Tuning a nanobody against a PqqD family protein

A tyrosine projects from a β-strand of the target, a PqqD family protein from Bdellovibrionota. The starting nanobody lays its CDR3 loop over that ring, pairing with the strand and reaching a neighbouring helix.

Target: MKLNANIAFNKVNDDEIKVLKLDDDNNVYTLEKYVAHVFEMVSNGDEVPAIKKKISEQLKSKSEKEIDAFLSSTMDEFQKLGFFE

Starting nanobody: QVQLQESGGGLVQAGGSLRLSCAASGRTLSGYLIGWFRQAPGKEREFVAAIRWEGGSTYDADSVKGRFAISRDNAKNTVYLQMNSLKPEDTAVYYCAAMNAYILTTNPRDYDYWGQGTQVTVSS

Backbone model:
């Protein structure tokens, strides 16, 4: 997936990314923890299997079904928010 | 799928206190950030406070910092907004809303689920 042209981001630390829509009212989205990690990997061009592997290592107490639901929900939210094409 | 219902609003004198409740049904609040917004007459809906259900991290708007406190009760699947030192400018309809637990935004357009609101009126 490709980052939309109107999106900028700044990685604050390993668990936090600030995302800004350049053509909006300067609203800033703060992505935390697992969602920040998914965002970064998608923006780097990583594929779903690699993202799933990384998130599974962080969410060891969650089943594969729960991890799949988390990733699907997170990707849908990114699309709703207009972060990626 | 998540249904939110606010309660606890009413008329209160300046300097007084109220506690608002946001009860969730349909599913648990696990995986959600729960926020309070308010809308005064003739104004746009504005962010007040939010709490991440898991872990309990809280975020406050500058306009209410030190006066309002957001909290939760896991057993009752309920979020609270404690409002102290109330001022006439706090008069508004207060709404609770929910979205993804790990995305913080103060833009009401981005929240997925909304309650119907509760009126808070602060008299001088």
């Amino acid at each position: 997936m490709k980052l939309n042209a109107n999106i900028a981001f700044n990685k604050v630390n390993d668990d936090e990314i600030k995302v800004l829509k350049l053509d909006d009212d300067n609203n800033v989205y703060t992505l935390e923890k697992y969602v920040a990690h998914v965002f970064e990997m998608v923006s780097n061009g990583d594929e779903v299997p690699a993202i799933k592997k990384k998130i599974s290592e962080q969410l060891k107490s969650k089943s594969e079904k729960e991890i799949d639901a988390f990733l699907s929900s997170t990707m849908d939210e990114f699309q709703k928010l207009g972060f990626f094409e | 799928q998540v249904q939110l219902q606010e309660s606890g609003g009413g008329l209160v004198q300046a300097g007084g206190s109220l506690r608002l409740s946001c009860a969730a049904s349909g599913r648990t609040l696990s995986g959600y950030l729960i926020g309070w917004f308010r809308q005064a007459p003739g104004k746009e809906r504005e962010f007040v406070a939010a709490i991440r259900w898991e872990g309990g991290s809280t975020y406050d708007a500058d306009s209410v910092k030190g006066r309002f406190a957001i909290s939760r009760d896991n057993a009752k699947n309920t979020v609270y907004l404690q409002m102290n030192s109330l001022k006439p400018e706090d008069t508004a309809v207060y709404y609770c809303a929910a979205m993804n637990a790990y995305i913080l935004t103060t833009n009401p357009r981005d929240y997925d689920y909304w309650g119907q609101g509760t009126q808070v009126t602060v008299s001088s």

Every structure and every change in binding here is a computational prediction, not an observation. Residues are numbered sequentially along each chain, without an antibody scheme. Each variant makes its swaps in the template, the best nanobody so far, and is compared with it.

1. Y59R/D112N makes predicted binding much weaker. In the template, CDR2's Tyr59 hydrogen-bonds to the target's Glu32, while CDR3's Asp112 forms a salt bridge with target Lys80, close to Glu77. Asparagine removes both the attraction to lysine and the repulsion from glutamate. The variant has no reliable pose, and neither swap can be singled out.

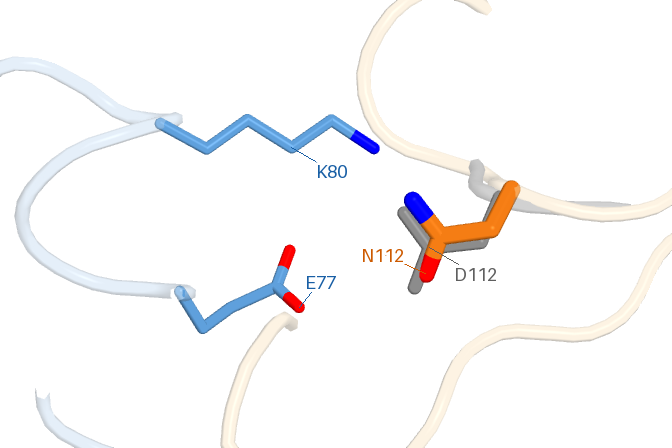
D112N laid onto the template's pose near Glu77 and Lys80, with the old side chain gray, the new one orange and target residues blue. These views use one predicted model apiece and draw its polar contacts as dashes; only those that persist from model to model count as bonds in the text.

2. With G31T/G55S, predicted affinity falls. Neither glycine, in CDR1 and CDR2 respectively, touches the target consistently, so contacts do not explain the loss. One may allow a backbone shape that larger residues resist.

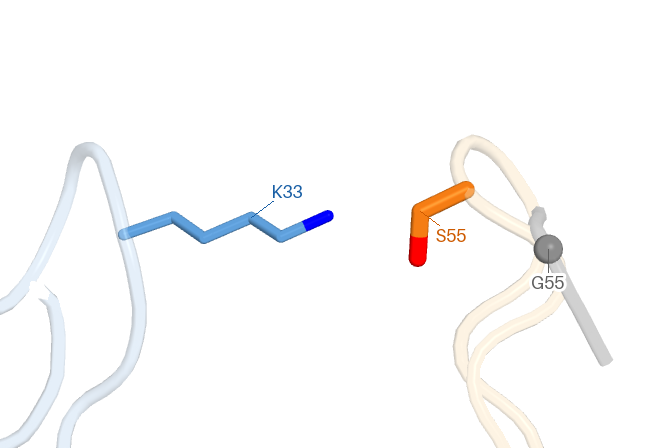
G55S beside the target's Lys33.

3. D110F is expected to be a weaker binder. CDR3's Asp110 hydrogen-bonds to the target's Tyr29 and rests against that ring and Leu81. Phenylalanine might seem to suit such neighbours, but it cannot keep the hydrogen bond, and its placement is uncertain.

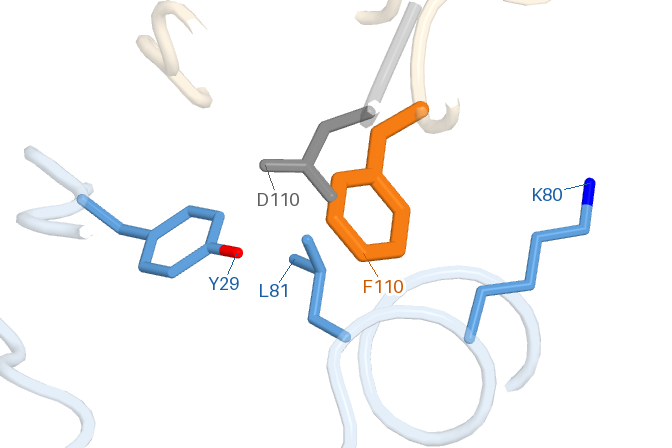
D110F with target Tyr29, Lys80 and Leu81.

4. Predicted affinity falls sharply with Y102G/L104I. These CDR3 positions pair backbone to backbone with the target's Glu32 and Thr30, and Tyr102 also lies along target residues 32 to 35. Glycine strips away that side chain and loosens the loop, a plausible cause, though the accompanying swap and an unsettled pose leave room for doubt.

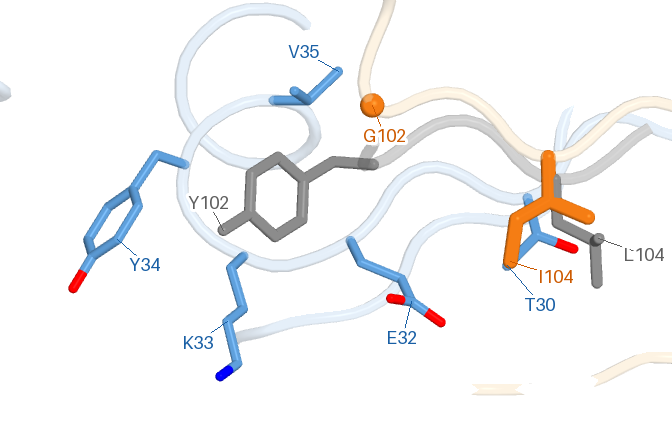
Y102G/L104I with target Thr30 and Glu32 through Val35.

5. Y102Q/Y111Q gives far weaker predicted binding, with no dependable pose. Glutamine may be a poor substitute for the broad surface Tyr102 offers the target. The binder's Tyr111 only grazes target Lys80, but could matter to the shape of CDR3.

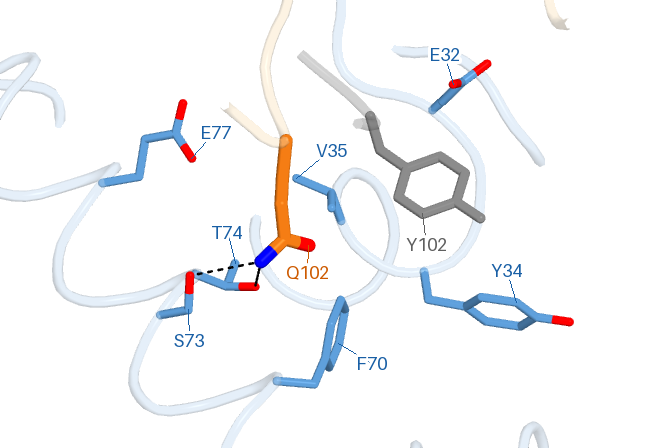
Y102Q near target Glu32, Val35, Phe70 and Glu77.

6. For R52L/N107M, predicted binding is weaker. CDR2's Arg52 loses the charge behind its salt bridge to the target's Glu32, and CDR3's Asn107, which lies against target Asn27, loses its amide. Both sites may prefer polar partners, but the model cannot place this variant with confidence.

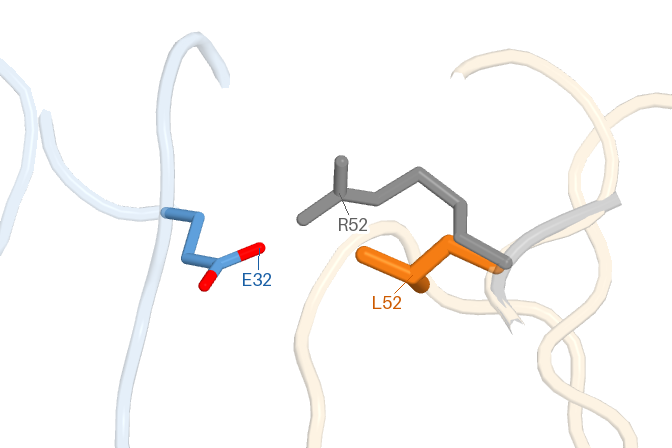
R52L laid onto the template's pose beside target Glu32.

7. D110N/Y111F is expected to be a much weaker binder. The swaps look mild: one removes a charge, the other a hydroxyl. Asparagine may accept the hydrogen bond from the target's Tyr29 less well than aspartate does, though without a trustworthy pose or separate swaps this remains an inference.

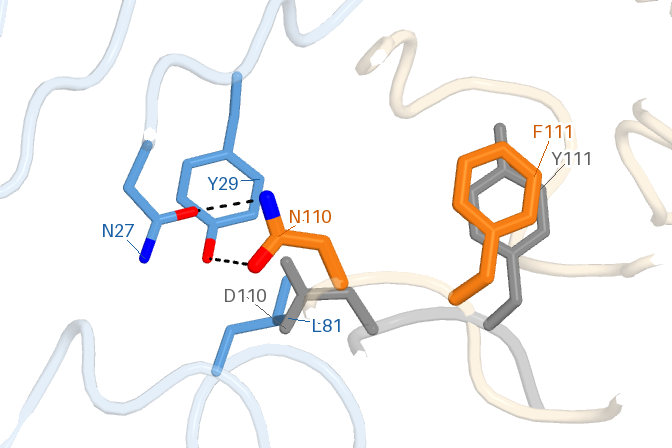
D110N/Y111F with target Asn27, Tyr29 and Leu81.

8. Under I103R/D112F, predicted affinity drops steeply. CDR3's Ile103 nestles among the target's Tyr29, Leu31, Val35, Glu77 and Leu81, a mostly oily pocket ill-suited to a long, charged side chain. Phenylalanine at 112 also forfeits the salt bridge to target Lys80. Either change could explain why no clear pose emerges.

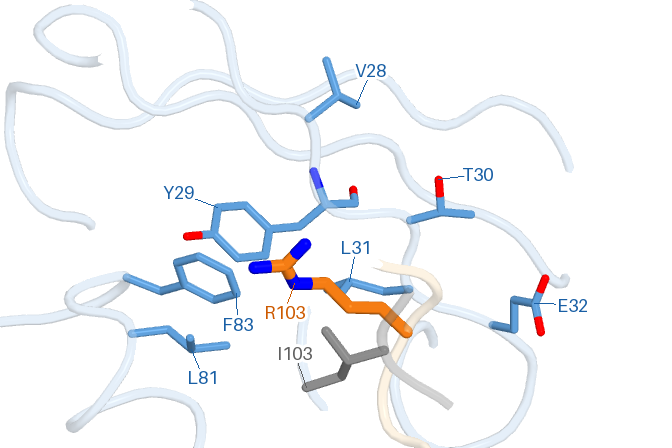
I103R laid onto the template's pose among target Tyr29, Leu31, Leu81 and Phe83.

9. G31I/Y102R/L104I raises predicted affinity and becomes the template. The pose shifts. Arg102 gives up tyrosine's pairing with the target's Glu32, keeps contact with Val35 and reaches the helix, touching Phe70 and hydrogen-bonding to Ser73 and, through backbone, Glu77. Ile104 keeps the pairing with target Thr30, while the binder's Ile31 makes no lasting contact. Elsewhere, Ile103 gains a backbone hydrogen bond with target Glu77, Thr106 bonds to target Asn27 and Val28, and the binder's Arg52 and Asp112 no longer sit near like charges. Arginine's reach is a tempting explanation, but the three swaps share the credit.

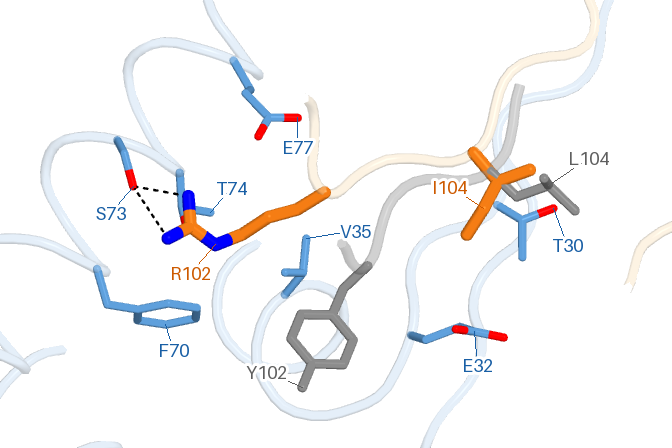
Y102R/L104I with target Thr30, Val35, Phe70, Ser73 and Glu77.

10. T105R/P108G leaves predicted binding far weaker. In CDR3, Arg105 still touches the target's Tyr29 and adds contact with Leu81 and a salt bridge to Glu77, while Gly108 loses proline's faint touch on target Asn27. The binder's Ser57 gains a hydrogen bond to target Glu32, but Thr106 and Asp110 lose theirs to the Val28 backbone and Tyr29. Extra bulk or a floppier loop may cost more than the new contacts repay.

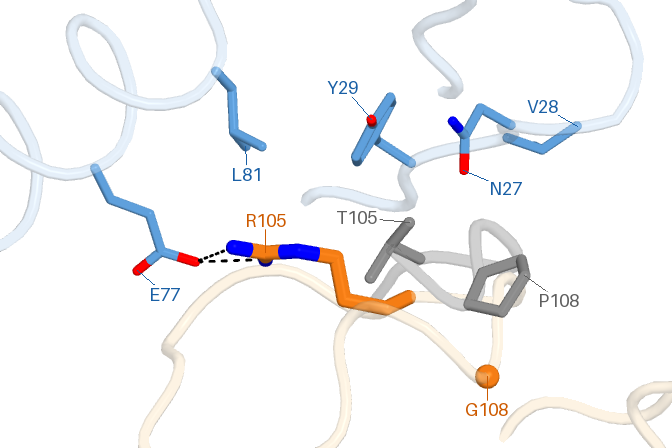
T105R/P108G with target Asn27, Val28, Tyr29, Glu77 and Leu81.

11. With T105S alone, predicted binding is stronger, and the swap is carried forward. Serine still rests on the target's Tyr29, and the binder's Arg102 now lies against target Glu77. Dropping a methyl group perhaps lets the loop settle closer.

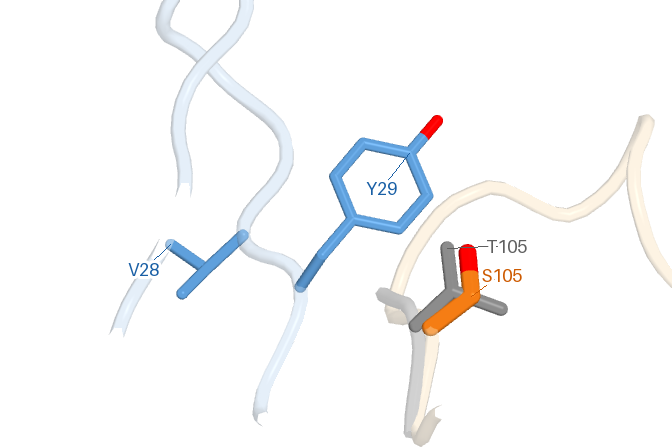
T105S beside target Val28 and Tyr29.

12. Predicted affinity rises with S57R/A101L, which becomes the new template. CDR2's Ser57 has no consistent partner, whereas Arg57 forms salt bridges with the target's Glu16 and Glu32. In CDR3, Leu101 covers target Glu77 and Leu81, where alanine only brushed Glu77. The binder's Arg102 and Asn107 gain hydrogen bonds with target Thr74 and Asn27, while Ile103 stops pressing on Glu77. Both charge matching and fuller packing plausibly help.

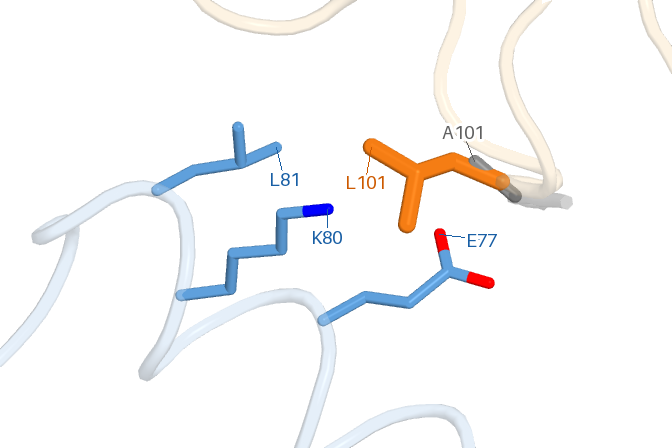
A101L with target Glu77, Lys80 and Leu81.

13. I103L is expected to be a far weaker binder. The template's Ile103 fits among the target's Tyr29, Leu31, Val35, Phe78 and Leu81. Leucine has the same atoms but branches farther from the backbone, and the model no longer finds a convincing pose. This position seems to need a particular shape as well as hydrophobicity.

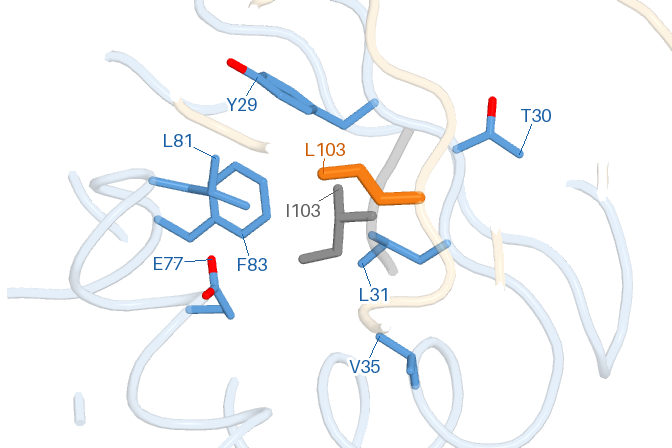
I103L among target Tyr29, Leu31, Val35, Leu81 and Phe83.

14. M99T/Y111W strengthens predicted binding, and both swaps join the template. Neither CDR3 position holds a contact with the target before or after, so the interface offers no explanation. Better internal support for the loop is one possibility.

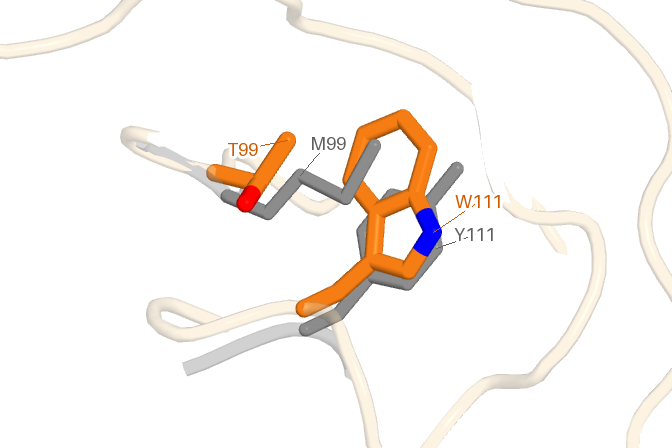
M99T/Y111W, with no target residue close enough to draw.

15. R57K leaves predicted affinity about unchanged, and the template keeps arginine. Lysine retains the salt bridge to the target's Glu32 but not the one to Glu16. A positive charge near Glu32 may supply most of what this position offers.

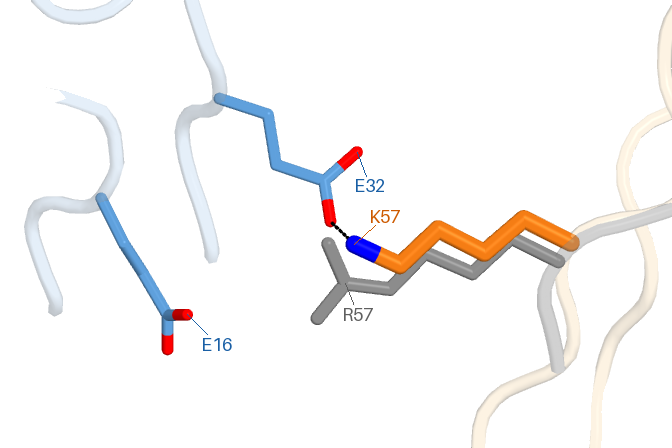
R57K with target Glu16 and Glu32.

16. Predicted binding is weaker with R52D. Arg52's salt bridge to the target's Glu32 disappears, and aspartate finds no partner. The binder's Arg57 also loses its bridge to target Glu16, although Thr106 gains contact with target Val28. A negative charge probably suits this acidic patch poorly.

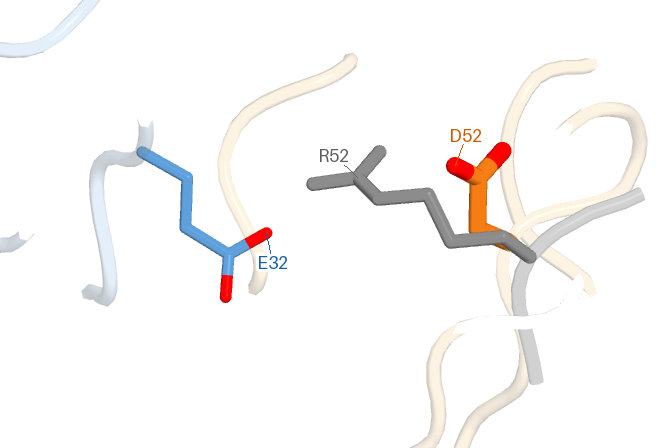
R52D beside target Glu32.

17. With R57Y/L101G, predicted affinity falls. Tyr57 hydrogen-bonds to the target's Glu16 and lies against Glu32, but cannot form salt bridges. Gly101 hardly reaches target Glu77, which leucine covered. The binder's Arg102 loses its hydrogen bond to target Thr74 and its salt bridge to Glu77, and new packing of Arg102 on Val35 and Ile103 on Glu77 apparently does not compensate. Either swap could be responsible.

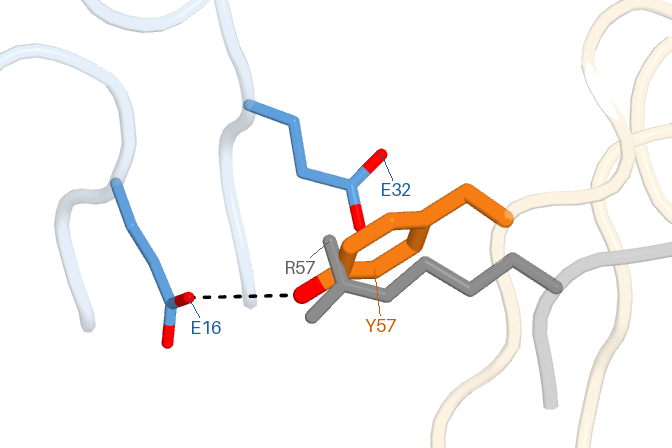
R57Y with target Glu16 and Glu32.

The best design is variant 14, carrying G31I/S57R/M99T/A101L/Y102R/L104I/T105S/Y111W. Its predicted binding is far stronger than the starting nanobody's, and its interface is modelled with confidence.

Final nanobody: QVQLQESGGGLVQAGGSLRLSCAASGRTLSIYLIGWFRQAPGKEREFVAAIRWEGGRTYDADSVKGRFAISRDNAKNTVYLQMNSLKPEDTAVYYCAATNLRIISTNPRDWDYWGQGTQVTVSS

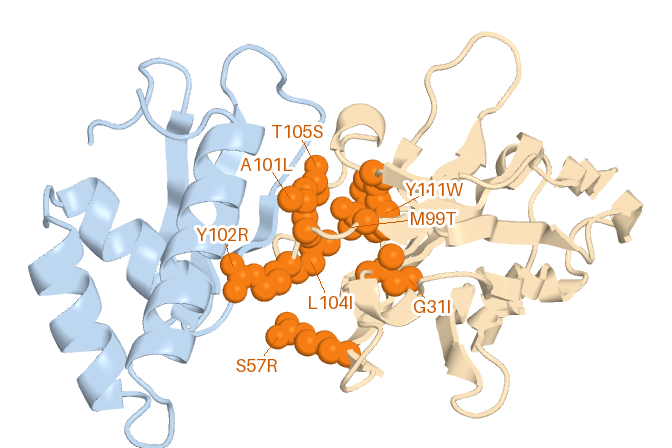
The final complex, with the target pale blue, the binder pale orange and side chains that differ from the start as orange spheres.

The predictions favor a CDR3 anchored by isoleucine at 103, in the pocket formed by the target's Tyr29, Leu31, Val35, Phe78 and Leu81. Next to it, binder positions 104 and 106 pair with the target backbone at Thr30 and Val28. A small serine at 105 and a hydrogen-bonding aspartate at 110 suit the target's Tyr29.

Along the target's helix, the favored design puts leucine at 101 against Glu77, arginine at 102 against Ser73, Thr74 and Glu77, and aspartate at 112 against Lys80, though none of these is tested alone. CDR2 meets the acidic patch of Glu16 and Glu32 with arginine at 52, arginine or lysine at 57, and a hydrogen bond from Tyr59.

The clearest things to avoid, judging by single swaps, are leucine at 103, phenylalanine at 110 and aspartate at 52. Glycine at 101, 102 or 108 and arginine at 103 or 105 also deserve caution, as they appear only in paired swaps with weaker predicted binding.